# Nanobody replacements against a phage head-tail connector protein

The target is a phage gp6-like head-tail connector protein from Bacillales.

Target sequence: MIHMTVDENIVKEFKEHVRISHDSENDSLKRKLVASYADIQEKCGSFDINKHSRGKELVFERTRYVINDALEYFDKNFISQLNSLSFELYEPSEEGASDETF

Starting nanobody, numbered sequentially: QVQLVESGGGLVQAGGSLRLSCAASGRSSIPLFMGWFRQAPGKEREIVGAIRNFIGRTYYADSVRGRVTISRDYAQNTVYLQMNSLKPEDTAVYYCAARYRRNSGRLSSISSYDYWGQGTQVTVSS

A model of the two together, with the target as the first chain:
């Protein structure tokens, strides 16, 4: 069983992505990254943030939108990428899951 | 809070077509699923169809299969129900519903949806 979590390395990578050089907000950034990771997985499906670069990029972009007080625009601006990730992560066995049975 | 508003209902001759719209507001995120339901006088509310937004997969009840199409406009946060070859038995109040969570029950189940519109009347005359 693999633990798919936001660790200190992911926080560091995100800070480099958005060019934050200080450590005073690491706990807050981690909480936002965790929330973004949960949201992307709820929409698109499960993935390992440490191994899936397109999924990680969406988590980072959502978190950047949160920081910039722009979250309301994220879904619309990234709909093509969210759709693409959803198709990539779609598993036929999930059609037997309760939320995909008709 | 999410508000769902259906529109596009009305009176139409048998064999005709209508397009219903469901606009969502009050929450910026797009729901994972939208469902269309209908309730004829004296009957239970029943599924017409559903769409899984991000994948875009659609599901239809057997009674309407081939005659209806669900589509979406993400920019307007709106879902459509195109109904063709309408029959008098399609007369009902049509409701849209939204679901924001995975793994919350069958898509045909009323209880799996968190938000509901007020409904729009569709009447098909012979």
């Amino acid at each position: 069983m693999i633990h798919m979590t936001v660790d200190e390395n992911i926080v560091k990578e995100f800070k480099e992505h958005v060019r934050i050089s200080h450590d005073s907000e690491n706990d807050s950034l981690k909480r936002k990254l965790v929330a973004s990771y949960a949201d992307i997985q709820e929409k698109c499906g499960s993935f390992d943030i440490n191994k899936h670069s397109r999924g990680k990029e969406l988590v980072f972009e959502r978190t950047r939108y949160v920081i910039n007080d722009a979250l309301e625009y994220f879904d619309k601006n990234f709909i093509s990428q969210l759709n693409s990730l959803s198709f990539e992560l779609y598993e036929p066995s999930e059609e037997g899951a309760s939320d995909e049975t008709f | 809070q999410v508000q769902l508003v259906e529109s596009g209902g009305g009176l139409v001759q048998a064999g005709g077509s209508l397009r219903l719209s469901c606009a969502a507001s009050g929450r910026s995120s797009i729901p994972l699923f939208m469902g269309w339901f209908r309730q004829a006088p004296g009957k239970e509310r029943e599924i017409v169809g559903a769409i899984r937004n991000f994948i875009g997969r659609t599901y239809y009840a057997d009674s309407v299969r081939g005659r209806v199409t669900i589509s979406r406009d993400y920019a307007q946060n709106t879902v459509y129900l195109q109904m063709n070859s309408l029959k008098p038995e399609d007369t009902a109040v049509y409701y849209c519903a939204a679901r924001y969570r995975r793994n919350s029950g069958r898509l045909s189940s009323i209880s799996s949806y968190d938000y509901w519109g007020q409904g729009t009347q569709v009447t098909v005359s012979s």

All structures and changes in binding described here are computed, not measured.

## Design 1: I55L

Is the I55L variant predicted to be better than its parent, the starting nanobody, worse, or tied? Better.

In CDR2, isoleucine rests against target S86 and Y90. Leucine keeps both and reaches F87, perhaps because branching farther from the backbone suits this aromatic patch. Binder F54 also gains a backbone hydrogen bond to target S86. This design becomes the parent.

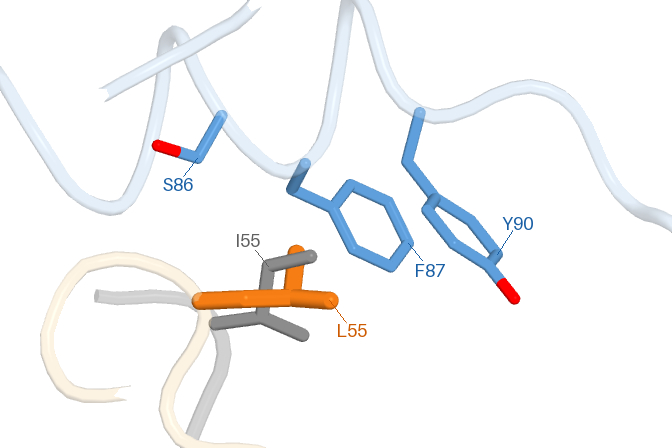
I55L beside target S86, F87 and Y90, with the old side chain gray, the new one orange and target residues blue. The close-ups each come from a single predicted structure, whose polar contacts are dashed; only those that persist from model to model count as bonds in the text.

## Design 2: F33Y, M34V, G56N

Would F33Y, M34V and G56N change predicted binding? Yes, they strengthen it.

In CDR1, F33 has no lasting contact in the parent, whereas tyrosine meets D99 in the target's acidic tail, which may suit a more polar ring. Positions 34 and 56 make no steady contact before or after. No single replacement can take the credit, and all three carry forward.

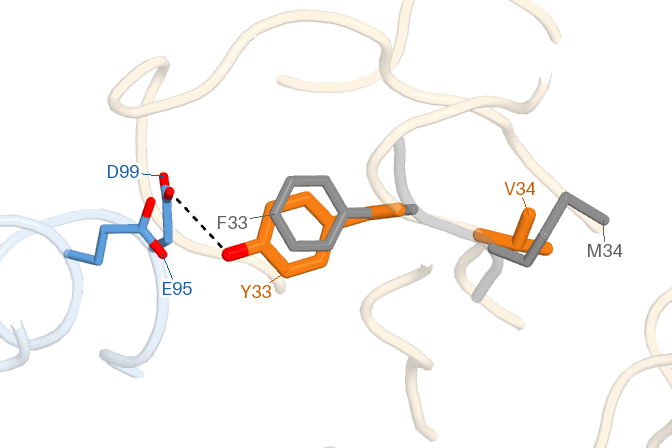
F33Y and M34V with target E95 and D99.

## Design 3: I30H, Y59H, R102H

Are I30H, Y59H and R102H likely to harm binding? Yes, severe harm is predicted.

In the parent, I30 touches target D75, Y59 contacts target E100 and F102, and R102 in CDR3 forms a salt bridge with target E95. The variant cannot be placed reliably. Shorter and mostly neutral, histidine is probably a poor substitute for that arginine, though any of the three could be responsible. The parent stays.

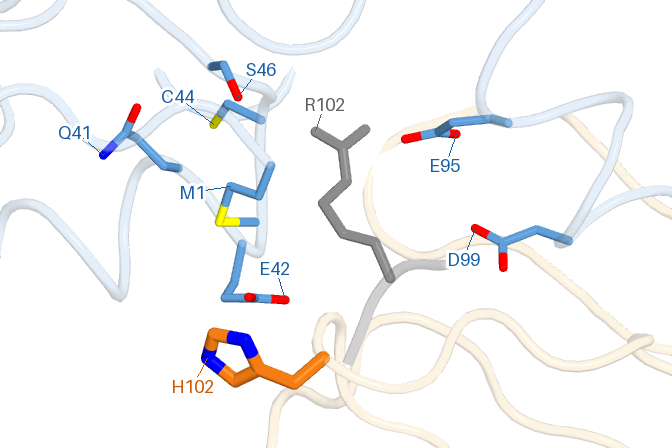
R102H laid onto the parent's pose, near target Q41, E42 and E95.

## Design 4: R99Y

Should the R99Y variant be expected to bind worse than the parent? Yes, worse.

This CDR3 arginine forms a salt bridge with target D99. Tyrosine instead hydrogen-bonds to the backbone of target G96 and A97, while binder Y33, N103 and L107 lose contacts with the aspartate. The new bonds apparently do not repay these losses, and R99 is kept.

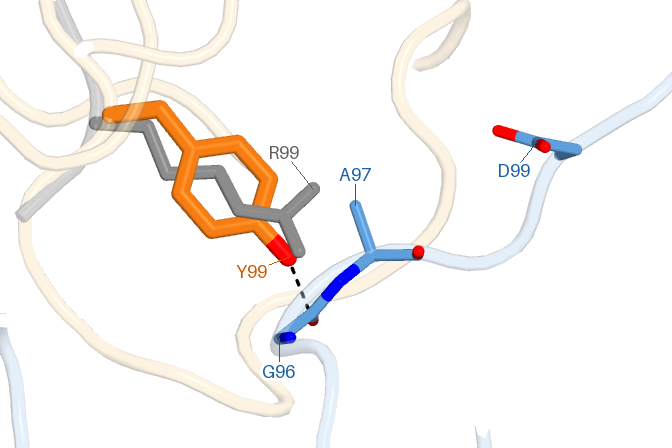
R99Y with target G96, A97 and D99.

## Design 5: Y113F

Is binding predicted to improve with Y113F? No, it stays about the same.

Neither ring at this CDR3 position steadily touches the target, so removing the hydroxyl plausibly costs little. The parent is unchanged.

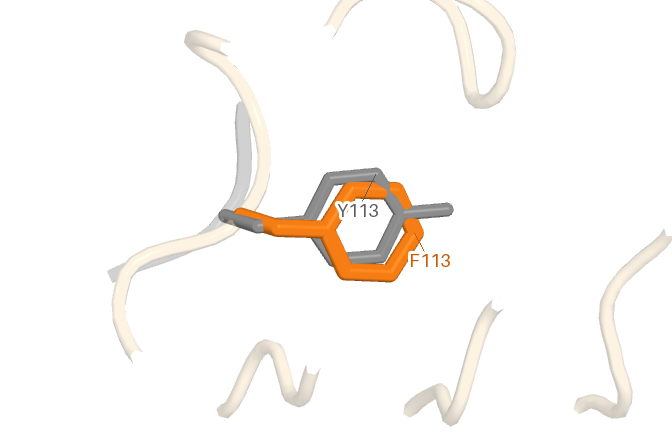
Y113F, with no target residue close enough to be drawn.

## Design 6: I30Y

Is the I30Y variant predicted to be better, worse or tied? Worse.

Tyrosine preserves this CDR1 position's backbone hydrogen bond to target D75 and extends along the helix to K76 and I79. However, binder Y33 loses target D99 and binder L55 loses target F87. The larger ring may shift how the nanobody sits. I30 remains.

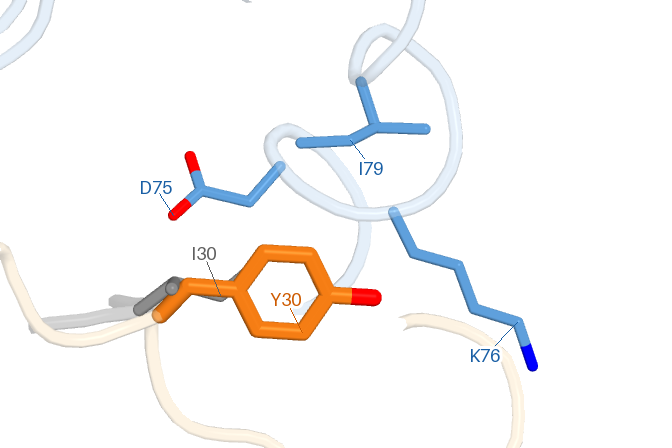
I30Y beside target D75, K76 and I79.

## Design 7: R52Y, R102H

Would R52Y with R102H alter predicted binding? Yes, it becomes much weaker.

Both parent arginines form salt bridges with target E95. R52, in CDR2, also hydrogen-bonds to the backbone of target K43, and R102's own backbone bonds to target E42. No dependable binding arrangement emerges for the variant, plausibly because so much positive charge leaves an acidic site. Neither replacement is kept.

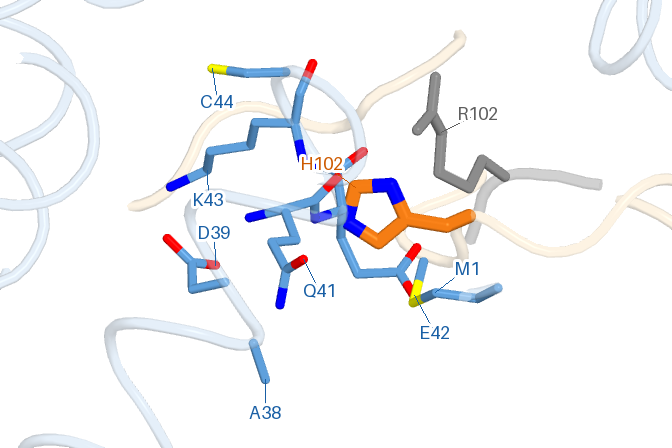
R102H laid onto the parent's pose, near target Q41, E42 and K43.

## Design 8: I30G, S104R

Are I30G and S104R likely to be harmful? Yes, the prediction is weaker binding.

Glycine only grazes target D75, losing isoleucine's packing and backbone hydrogen bond. In CDR3, R104 turns serine's faint contact with target D99 into a backbone hydrogen bond, but forms no salt bridge. The loss at position 30 may outweigh that gain, although the effects are not separated. The parent stands.

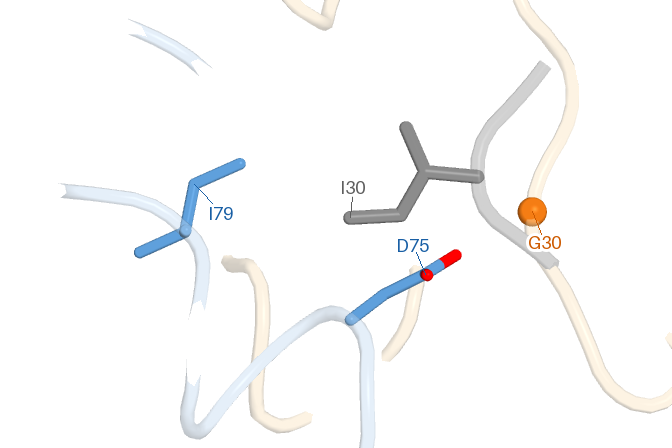
I30G with target D75 and I79.

## Design 9: G105Y, L107R

Should G105Y with L107R be expected to bind worse than the parent? Yes, it should.

In CDR3, G105 brushes target S98 and D99, while tyrosine finds no steady partner. R107 gives up leucine's contact with target F102 and forms a salt bridge with target D99, as binder R99 loses its own. The added charge may merely displace an existing pairing while sacrificing hydrophobic contact. Both replacements are dropped.

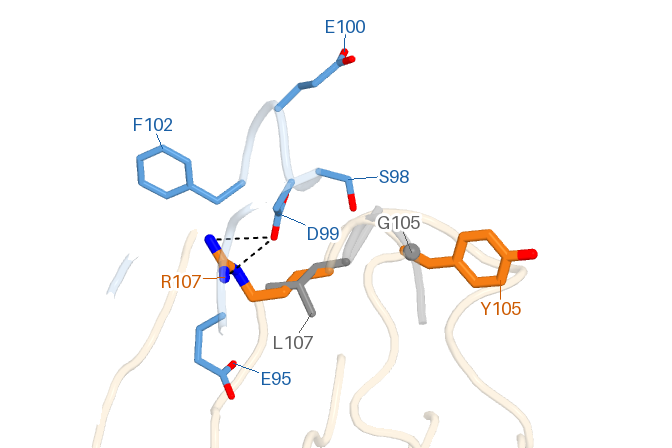
L107R and G105Y near target S98, D99 and F102.

## Design 10: L32R

Does the nanobody bind better with L32R in the prediction? Yes, better.

Leucine in CDR1 simply lies against target K43. Arginine hydrogen-bonds to the backbone of target E42 and E94 and forms a salt bridge with E95. Its long, charged side chain seems well suited to linking the target's helix and tail. Binder Y33 also trades target D99 for a hydrogen bond to the G96 backbone. This is the new parent.

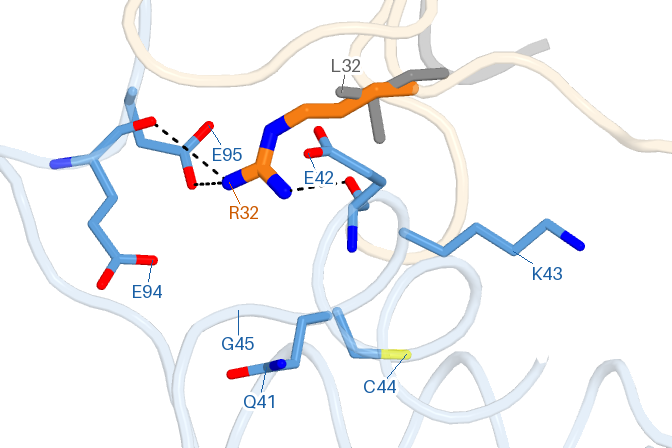
L32R among target E42, K43, E94 and E95.

## Design 11: L107W

Is the L107W variant predicted to be better, worse or tied? Worse.

Leucine sits against target G96 and F102, but tryptophan holds no steady contact. Binder I47 and Y59 also lose target F102, suggesting that the bulky ring dislodges the end of the tail. L107 stays.

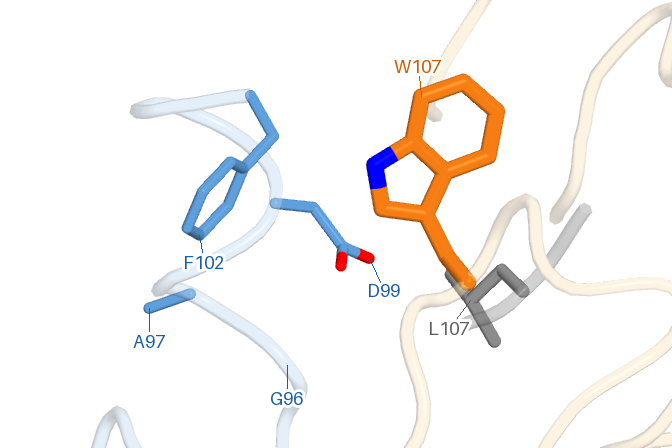
L107W near target G96, A97, D99 and F102.

## Design 12: F54W

Would F54W make a difference to predicted binding? Yes, it weakens it greatly.

In CDR2, phenylalanine nestles against target K43, L82 and N83. Tryptophan keeps these and adds D75 and I79, but binder I30 loses its packing against target D75, and R32 loses its hydrogen bond to target E94. Crowding may be involved, though the contacts do not explain so large a drop. F54 is retained.

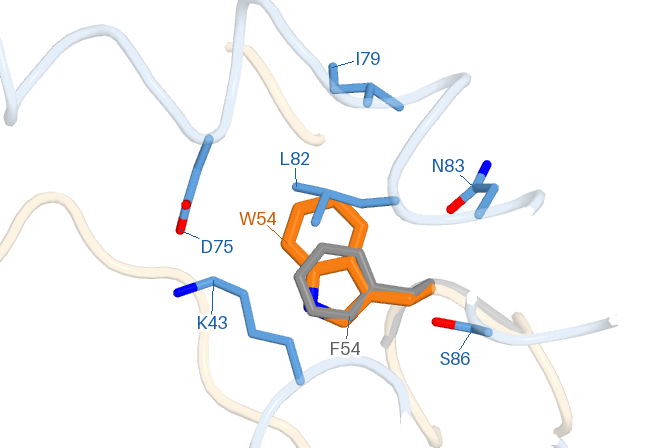
F54W among target K43, D75, I79, L82, N83 and S86.

## Design 13: R52G, R102P

Are R52G and R102P likely to hurt binding? Yes, the predicted loss is large.

In the parent, R52 engages target K43 and E95, while R102 forms salt bridges with target E42 and E94 and hydrogen-bonds to S46. Glycine and proline offer no such side-chain chemistry, and proline also constrains the backbone. The variant's position on the target is uncertain, and the parent stays.

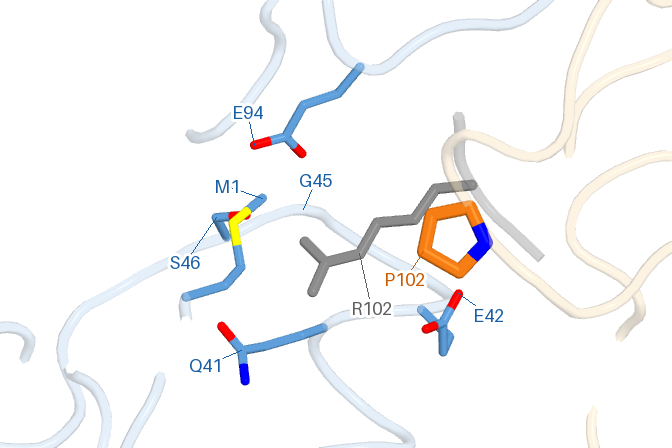
R102P laid onto the parent's pose, near target E42, S46 and E94.

## Design 14: S108I, I110P

Should S108I with I110P be expected to bind worse than the parent? No, it should bind better.

In CDR3, both serine and isoleucine at 108 touch target F102, but isoleucine offers the ring more nonpolar surface. Position 110 stays clear of the target, though proline may stiffen the loop. Binder A50 also reaches target F102, R57 gains a salt bridge with target D99, and L107 gains a backbone hydrogen bond with target G96. Either replacement could be responsible, and both carry forward.

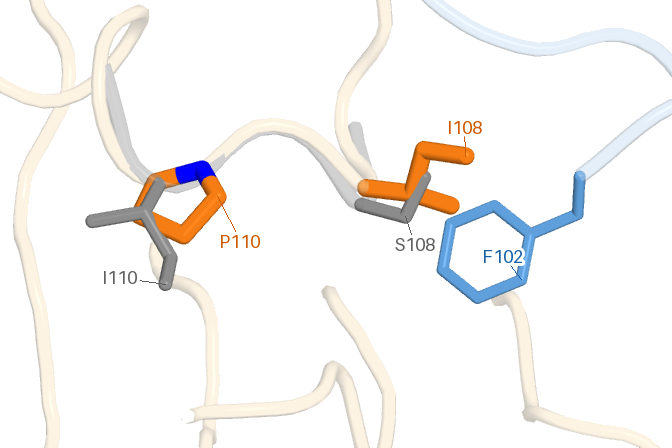
S108I and I110P with target F102.

## Design 15: N56Y

Does N56Y improve predicted binding? No, it worsens it.

Asparagine in CDR2 has no lasting target contact. Tyrosine reaches target F87, while binder A50 loses target F102. That exchange does not clearly explain the decline. N56 remains.

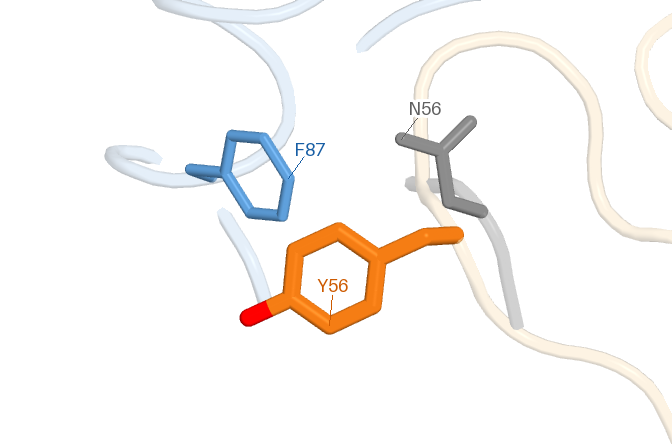
N56Y beside target F87.

## Design 16: L55N, R102L, L107H

Is the variant with L55N, R102L and L107H predicted to be better, worse or tied? Far worse.

Polar side chains replace the leucines facing target F87 and F102, while a nonpolar one replaces the arginine paired with target E42 and E94. No reliable complex is modelled. Each is a plausible chemical mismatch, but their shares are unknown. None is kept.

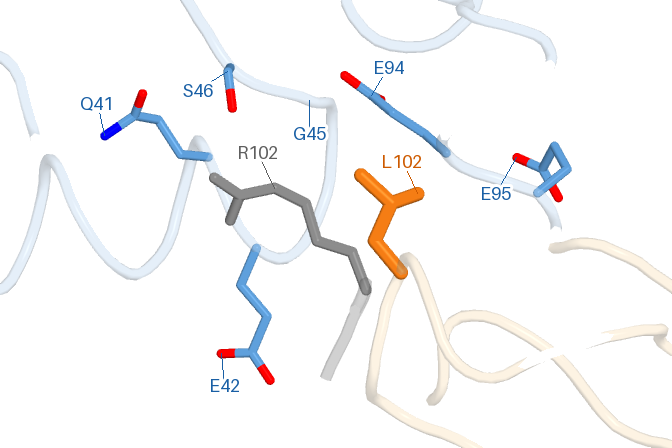
R102L near target E42, S46, E94 and E95.

## Design 17: Y33N, R52Y, R57V

Would Y33N, R52Y and R57V change predicted binding? Yes, it becomes far weaker.

In the parent, Y33 hydrogen-bonds to target E95 and G96, R52 pairs with target E95, and R57 lies against target Y90 while pairing with D99. The variant cannot be positioned with confidence, probably because it gives up several holds on the acidic tail at once. The parent stays.

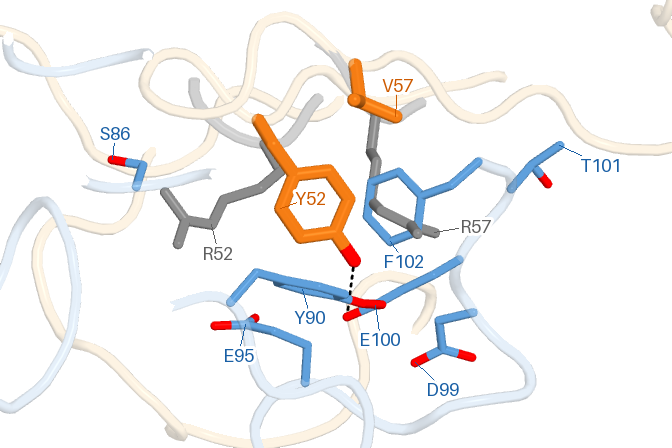
R52Y and R57V near target Y90, E95 and D99.

## Design 18: R32Y

Is R32Y likely to be harmful? Yes, it is predicted to be very harmful.

Tyrosine cannot reproduce arginine's salt bridge with target E95 and is unlikely to match its hydrogen bonds to the E42 and E94 backbone. No trustworthy arrangement is found. Since uncharged leucine is tolerated here earlier, the rigid ring's shape may matter as well as the lost charge. R32 is kept.

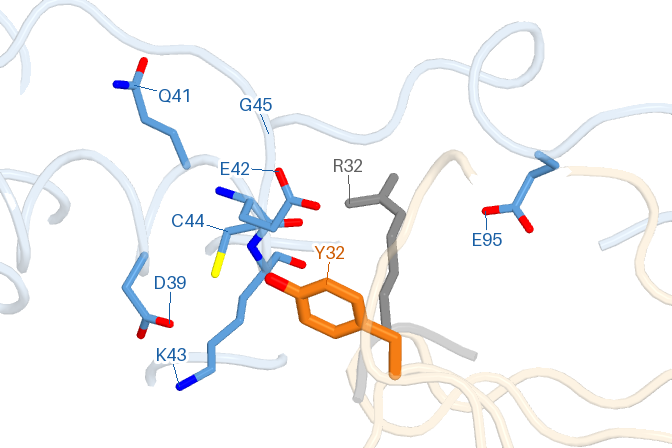
R32Y near target E42, K43 and E95.

## What the predictions favor

Design 14 is the best overall, carrying L32R, F33Y, M34V, I55L, G56N, S108I and I110P. It is predicted to bind far better than the starting nanobody, with a confidently modelled interface.

Final sequence: QVQLVESGGGLVQAGGSLRLSCAASGRSSIPRYVGWFRQAPGKEREIVGAIRNFLNRTYYADSVRGRVTISRDYAQNTVYLQMNSLKPEDTAVYYCAARYRRNSGRLISPSSYDYWGQGTQVTVSS

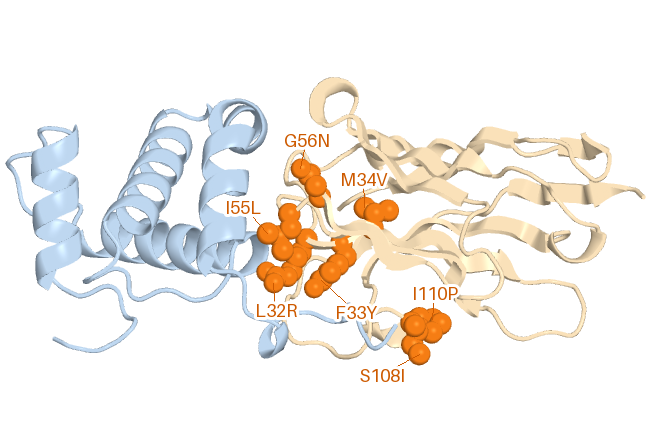
The final complex, with the target pale blue, the binder pale orange and side chains that differ from the start as orange spheres.

The predictions favor arginines facing the target's acidic E42, E94, E95 and D99. Binder R32 has direct support, as does R99 in an earlier parent. R52, R57 and R102 form salt bridges too, but are only replaced in combination. Binder Y33 adds hydrogen bonds to the same tail.

Around this charged center, the predictions favor moderately sized hydrophobic side chains: binder I30 against target D75, F54 against target K43, I79 and L82, L55 against target F87 and Y90, and L107 and I108 at target F102.

They disfavor removing the arginines, adding charge at the expense of hydrophobic contact, and placing larger aromatic rings at binder positions 30, 32, 54, 56 or 107, even where such a ring touches more of the target.